# Side-chain chemistry of a minibinder against an Aspergillus ribotoxin

A surface made largely of polar loops poses a chemical problem: its charged groups are already well served by water, and a binder must replace any hydrogen bonds it interrupts. The site considered here, on an Aspergillus ribonuclease/ribotoxin, mixes acidic, basic and aromatic side chains in such loops, bordered by helix and strand.

Target sequence: MRVSIKSLFVAFLALSSVACHPIAKSPMQQNAEIIDISERDLDARARIRPVNCGGQRFDGSDINGARRQAWAVHEAKARNSYGYNKYPEWYENHEKLFVSTSDLYEYPLTSGGVYSGKGDAGVGHYRVVVNEHNKYMGAMYHPTGLDNRFKLCDVE

Starting binder, 66 residues: QMTEKEVFDKVLKKLKENGVEQALAHIYAGYAAHKKMYTDEAAEKFIKERVEAYKKKQAAKKKKKQ

Computed backbone of the complex, before any changes:
Amino acid sequence: MRVSIKSLFVAFLALSSVACHPIAKSPMQQNAEIIDISERDLDARARIRPVNCGGQRFDGSDINGARRQAWAVHEAKARNSYGYNKYPEWYENHEKLFVSTSDLYEYPLTSGGVYSGKGDAGVGHYRVVVNEHNKYMGAMYHPTGLDNRFKLCDVE
Amino acid sequence: QMTEKEVFDKVLKKLKENGVEQALAHIYAGYAAHKKMYTDEAAEKFIKERVEAYKKKQAAKKKKKQ
């Protein structure tokens, strides 16, 4: 399946006189086809609304960082790399939190950083959910006292 | 009963032998180990179910591509 480029192709002007980079939060920081993966990542971050998971907030940068890392770990495992924890892990959707015809996978969601995929430190109780095409489906978490159950995070 | 590693290795190997791609097979092997499918019966049942689901999904993709 071919990843569809956003319908809007936008040429971002690179200012040769600027010594520092533009502000990273610009939704128009798409530069060139050479960085097609980076272009998709920027688009995903611009569209991802922050979530609140039982009082814990995650912004679009947190969510997209986890989504990207889940895919990077998936690719590393496809190359038979070792040392990774069980994530991304198949999520059966027993709680029926998502409507999807594709398989779903969960990956730890952290604030201000990205869970590397190794070890138990930083796994926490929060998860991004992606499908088999690396599409962000939402965020979920284990409420206090319900360690084996998930609840959807609230979209802001 | 198998160890966690033995379940992981068995499920991974069997799924790949049945045409499941490496990355997906690895994910299901991790799932089986996490869910403690440590008997041959539990692991083989899981393998069979995942192979069947995978083949059905692949067949459905081919129909839609026509």

All structures were predicted, and every statement about binding rests on computed assessments of their interfaces, with nothing measured. Each mutant carried one substitution in the binder and was compared with the incumbent, the best design up to that point.

## Positions across the three helices

The starting design had no reliable placement on the target, so none of its residues could be assigned contacts. The first mutant, E17D, shortened an acidic side chain in helix 1. It was predicted to bind about as well as the incumbent and was not kept. Its placement was equally uncertain.

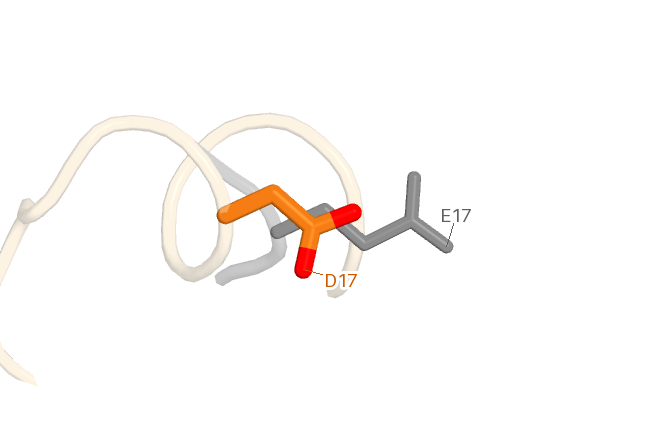
E17D, with the old side chain in gray and the new in orange; target residues, blue in these close-ups, are too distant to appear. In every panel, a dashed line is a polar contact in that particular model; the text counts only contacts that most of the models share.

K57E reversed a charge in helix 3, where the lysine had no known partner. By the model, this mutant was less likely to bind, and it was dropped. The complex remained too uncertain to show why.

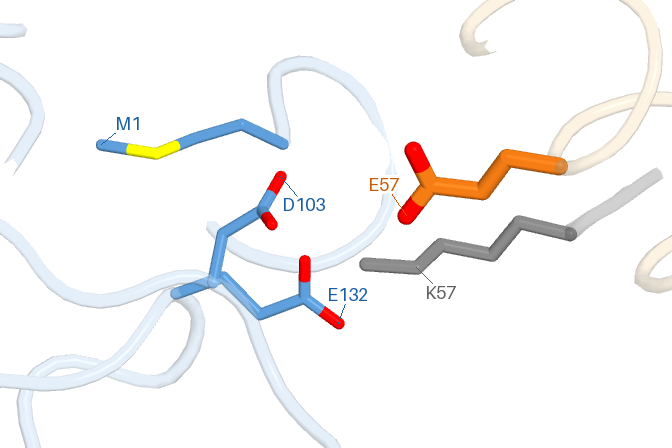
K57E with target residues M1, D103 and E132.

F46H replaced a phenyl ring in helix 3, also without assigned contacts, with a smaller, more polar imidazole. Predicted binding was essentially unchanged, and the incumbent stood. No dependable binding mode emerged.

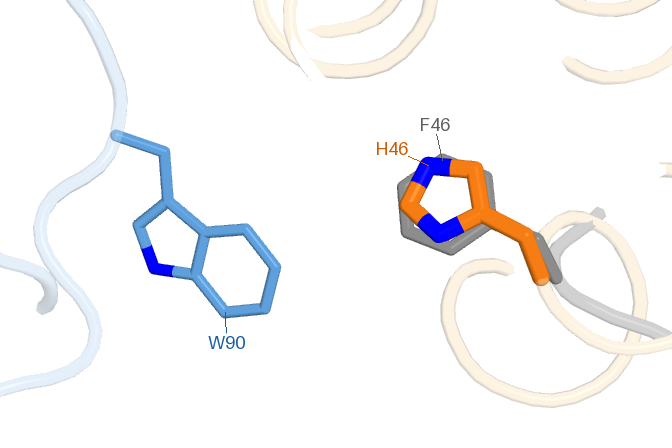
F46H with target residue W90.

One turn along, R50Y exchanged a flexible cation of unknown role for an aromatic ring. The mutant was expected to be a weaker binder and was set aside. Its position on the target was still unresolved.

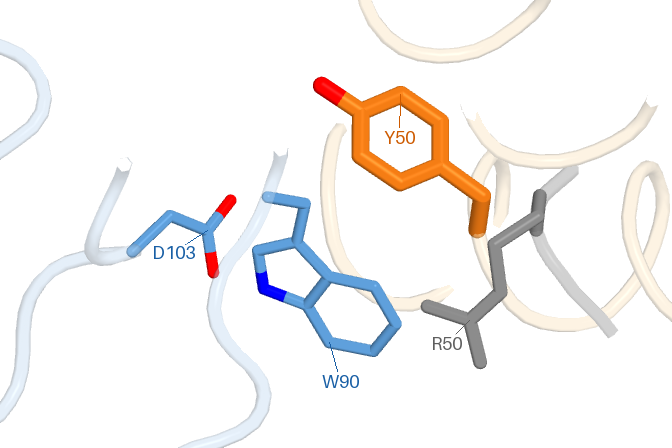
R50Y with target residues W90 and D103.

Y28K made the opposite kind of exchange in helix 2, at a tyrosine with no established contacts. It was predicted to bind worse, so the tyrosine stayed. No trustworthy interface was available to explain the result.

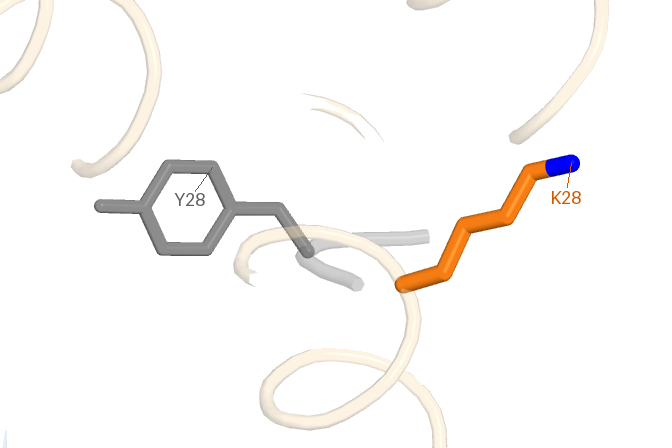
Y28K, with the old binder superposed on the new pose and no target residue close enough to draw.

R50F returned to the arginine in helix 3 with a ring lacking tyrosine's hydroxyl. This mutant was also less likely to bind, by the model, and was discarded without yielding a reliable complex. Both rings removed a positive charge and a flexible chain, either of which may have mattered.

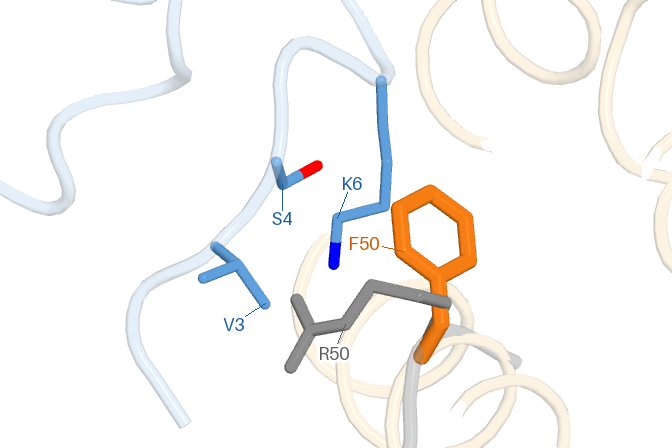
R50F, with the old binder superposed on the new pose, and target residues V3, S4 and K6.

## Helix 2 and the target surface from K77 to E92

H34E put an acid in place of a helix 2 histidine whose partners were still undefined. A weaker binder was expected, and the histidine was retained. The mutant could not be placed with confidence either.

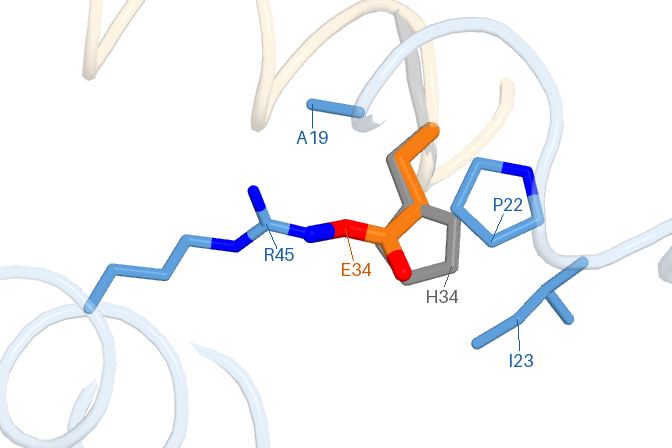
H34E, with the old binder superposed on the new pose, and target residues A19, P22, I23 and R45.

H26A trimmed another helix 2 histidine, likewise without assigned contacts, to a methyl group. The mutant was predicted to bind better and became the incumbent. The binder now had a credible placement, in which A26 only grazed target S81. So slight a contact could hardly explain the gain; more plausibly, removing the ring let the helix approach the target, or alanine's helical preference helped.

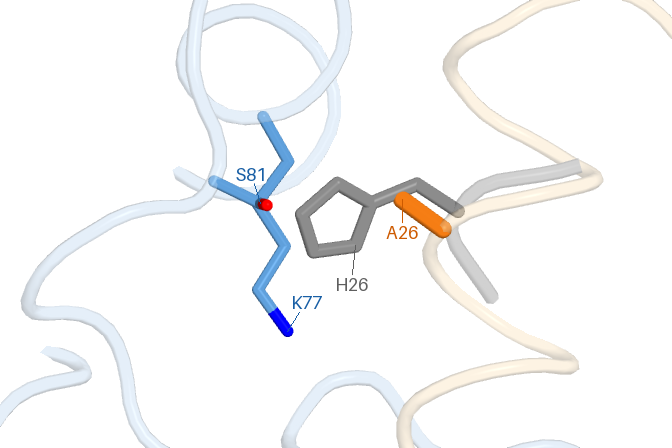
H26A with target residues K77 and S81.

H34E was then made on the A26 background, where H34 rested against target K86 and E89 and hydrogen bonded to both. The mutant was predicted to bind far worse and was rejected. The defined binding mode disappeared. Histidine can both donate and accept hydrogen bonds, whereas a carboxylate only accepts them; it might have suited K86 but probably repelled E89.

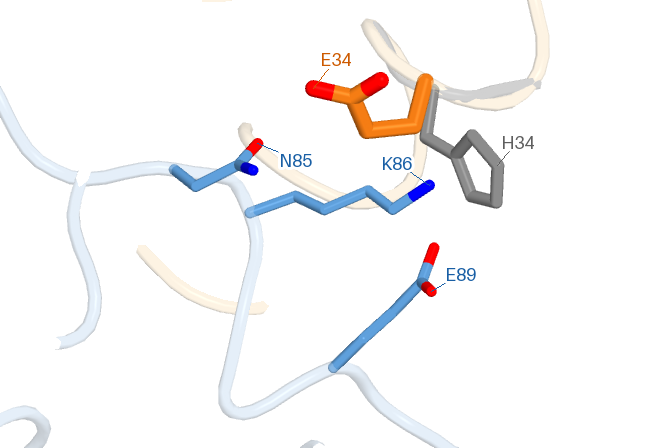
H34E, superposed on the earlier design's pose, with target residues N85, K86 and E89.

Q22E converted an amide to an acid in helix 2, where the glutamine lay against target A78. The model made this mutant less likely to bind, and it was not carried forward. Its placement became unreliable. The original contact did not explain this, although bringing a charge against a nonpolar side chain may have been costly.

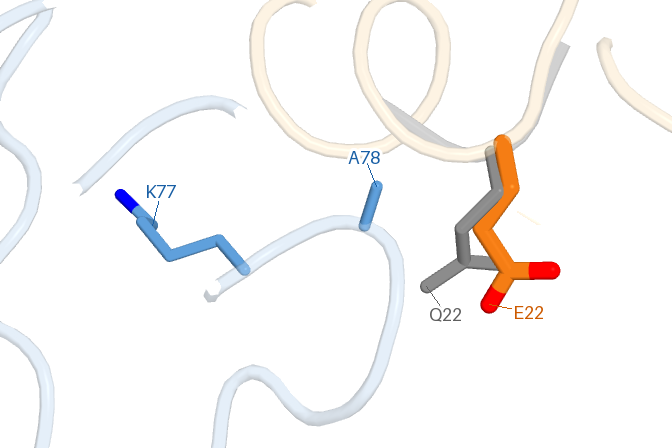
Q22E with target residues K77 and A78.

Y31F removed the hydroxyl from a helix 2 tyrosine that packed against target E89, W90 and E92 and hydrogen bonded to E92. It was expected to be a weaker binder, leaving the incumbent in place. The complex was no longer well defined. Because the ring was preserved, the result suggested that the hydroxyl's bond to E92 helped to locate the helix.

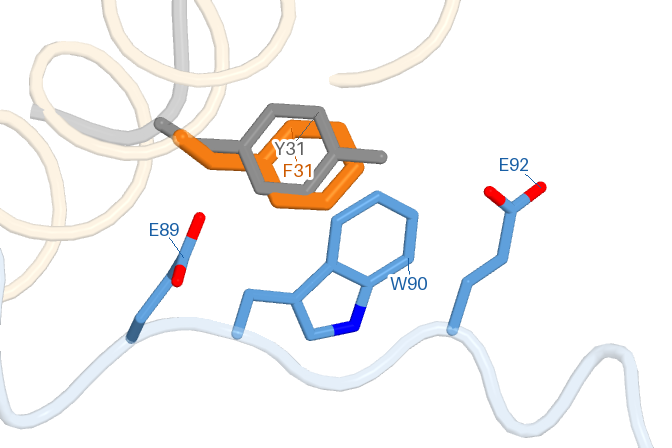
Y31F with target residues E89, W90 and E92.

Y31E substituted an acid for the same tyrosine, the neighbor of target E89, W90 and E92. Predicted binding was much worse, and the mutant was discarded. It too lacked a dependable placement. The larger penalty was consistent with losing the ring as well as the hydroxyl, while adding negative charge near two glutamates.

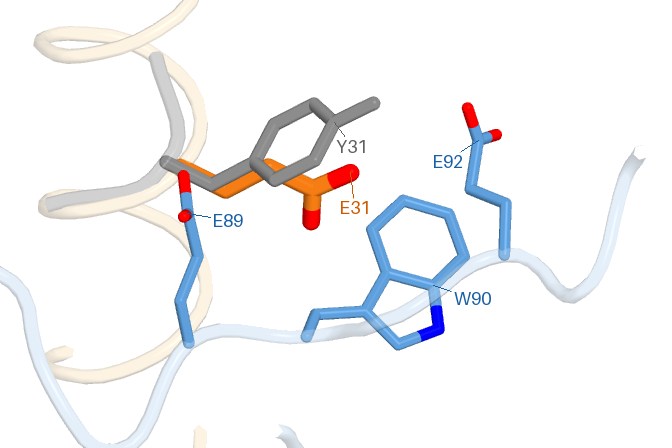
Y31E, superposed on the earlier design's pose, with target residues E89, W90 and E92.

I27P introduced proline into helix 2, replacing an isoleucine that packed against target E89, W90 and Y105. The mutant was predicted to bind far better and took over as incumbent, carrying A26 with it. P27 kept all three contacts and added a main-chain hydrogen bond to the backbone of W90. Elsewhere, binder E4 gained a salt bridge with K86 and Q22 a hydrogen bond to the K77 backbone, while Y31 stopped packing against E89.

Proline has no amide hydrogen and usually disrupts helices. Here it may have altered the local geometry enough to offer its carbonyl to the target, while its compact ring preserved the packing.

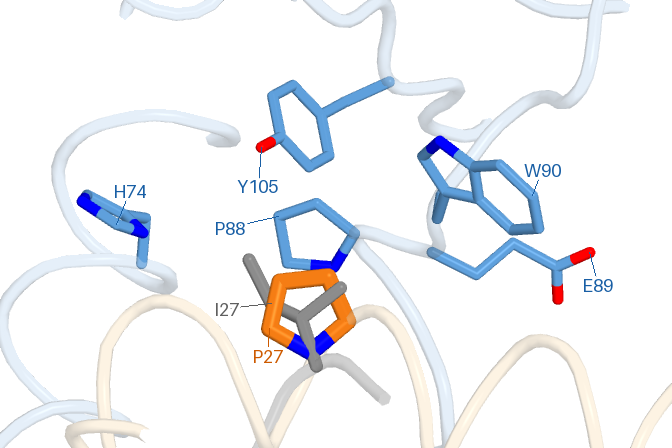
I27P with target residues H74, P88, E89, W90 and Y105.

H34D placed a shorter acid at position 34, where the histidine now packed against target K86 and E89 and hydrogen bonded to E89. By the model, it was far less likely to bind, so H34 remained. Confidence in the placement was lost. Acids of both lengths had now been penalized, consistent with loss of the imidazole, repulsion from E89, or both.

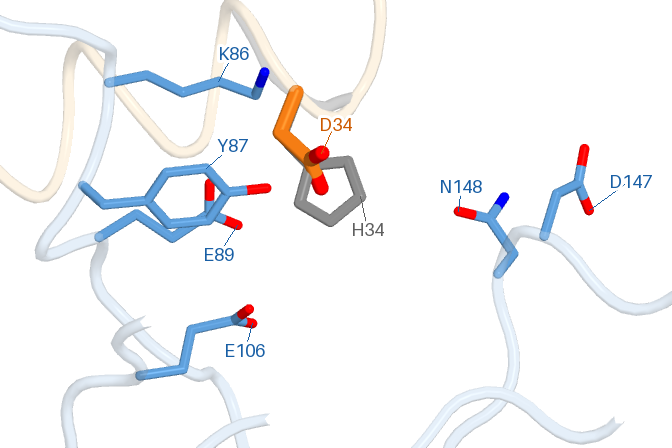
H34D, superposed on the earlier design's pose, with target residues K86, Y87, E89, E106, D147 and N148.

## The flanks of the interface, near Y105 and Y84

L24K put a cation in place of a helix 2 leucine that only brushed target Y105. This mutant was expected to be a much stronger binder and became the incumbent. K24 formed salt bridges with target D103 and E132, so the gain probably came from trading a little-used hydrophobic group for a charge matched to two acids.

Contacts also shifted elsewhere. Binder E4 gained a hydrogen bond to target Y84, and K5 and F8 came to rest against that tyrosine, while F8 left S81 and A23 left A78.

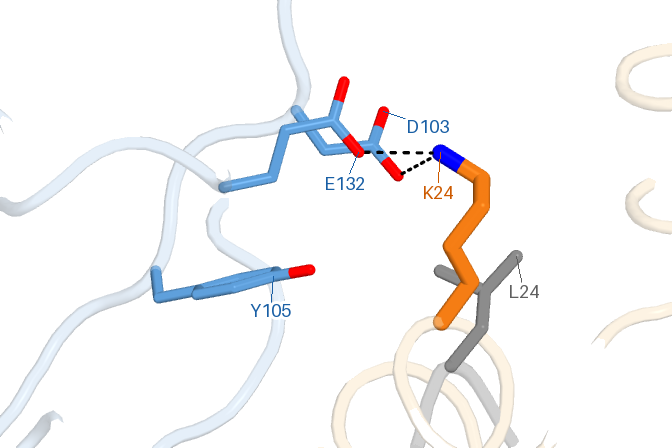
L24K with target residues D103, Y105 and E132.

F8R replaced the helix 1 phenylalanine lying against target Y84 with arginine. The mutant was about as likely to bind, by the model, and did not displace the incumbent. R8 hydrogen bonded to the backbones of Y84 and N85 and packed against K86, but came close to the like charge of K77. Binder Q22 gained packing and a hydrogen bond with N80, whereas E4 lost its bonds to Y84 and K86, and K5 lost its packing on Y84. These gains and losses apparently cancelled.

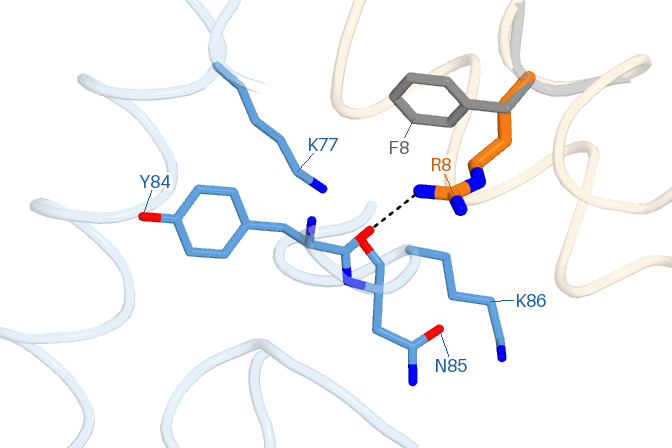
F8R with target residues K77, Y84, N85 and K86.

## What the predictions favored at this site

The best design was H26A+I27P+L24K. It had a confidently modelled interface and was predicted to bind far better than the start.

Final sequence: QMTEKEVFDKVLKKLKENGVEQAKAAPYAGYAAHKKMYTDEAAEKFIKERVEAYKKKQAAKKKKKQ

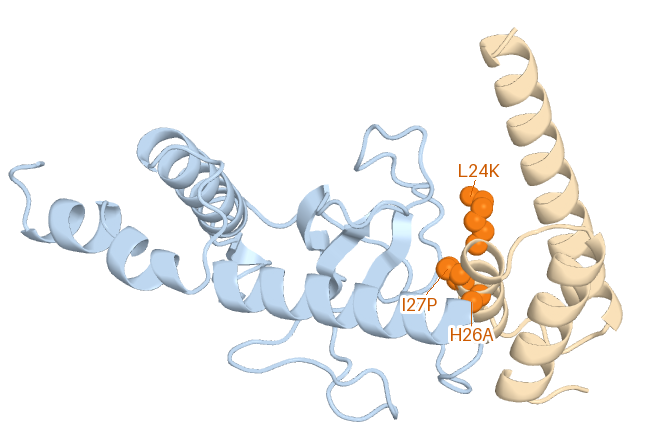
The final complex, with the target in pale blue, the binder in pale orange and the substituted side chains as orange spheres.

Helix 2 carried most of the interface. The predictions favored a cation at binder position 24 for target D103 and E132, a small residue at 26 beside K77, and proline at 27 against E89, W90 and Y105. They also favored a ring with a hydroxyl at 31 for W90 and E92, a hydrogen-bonding histidine at 34 between K86 and E89, and a neutral amide at 22 by K77 and A78.

Target W90 was a packing hub, touched by binder P27, Y28, Y31, F46 and R50. Y28 also hydrogen bonded to D103, and K57 bonded to E132 and the T101 backbone. Positions 28, 46, 50 and 57 were varied only before a reliable placement existed, so their requirements were less certain. On the other flank, E4, K5, F8 and A33 surrounded target Y84, E4 paired with K86, and position 8 tolerated either phenylalanine or arginine.

The predictions disfavored acids at 22, 31, 34 and 57, aromatic rings at 50, lysine at 28 and removal of the Y31 hydroxyl. Above all, they favored keeping hydrogen-bond donors opposite target E89 and E92, and keeping negative charge away from them.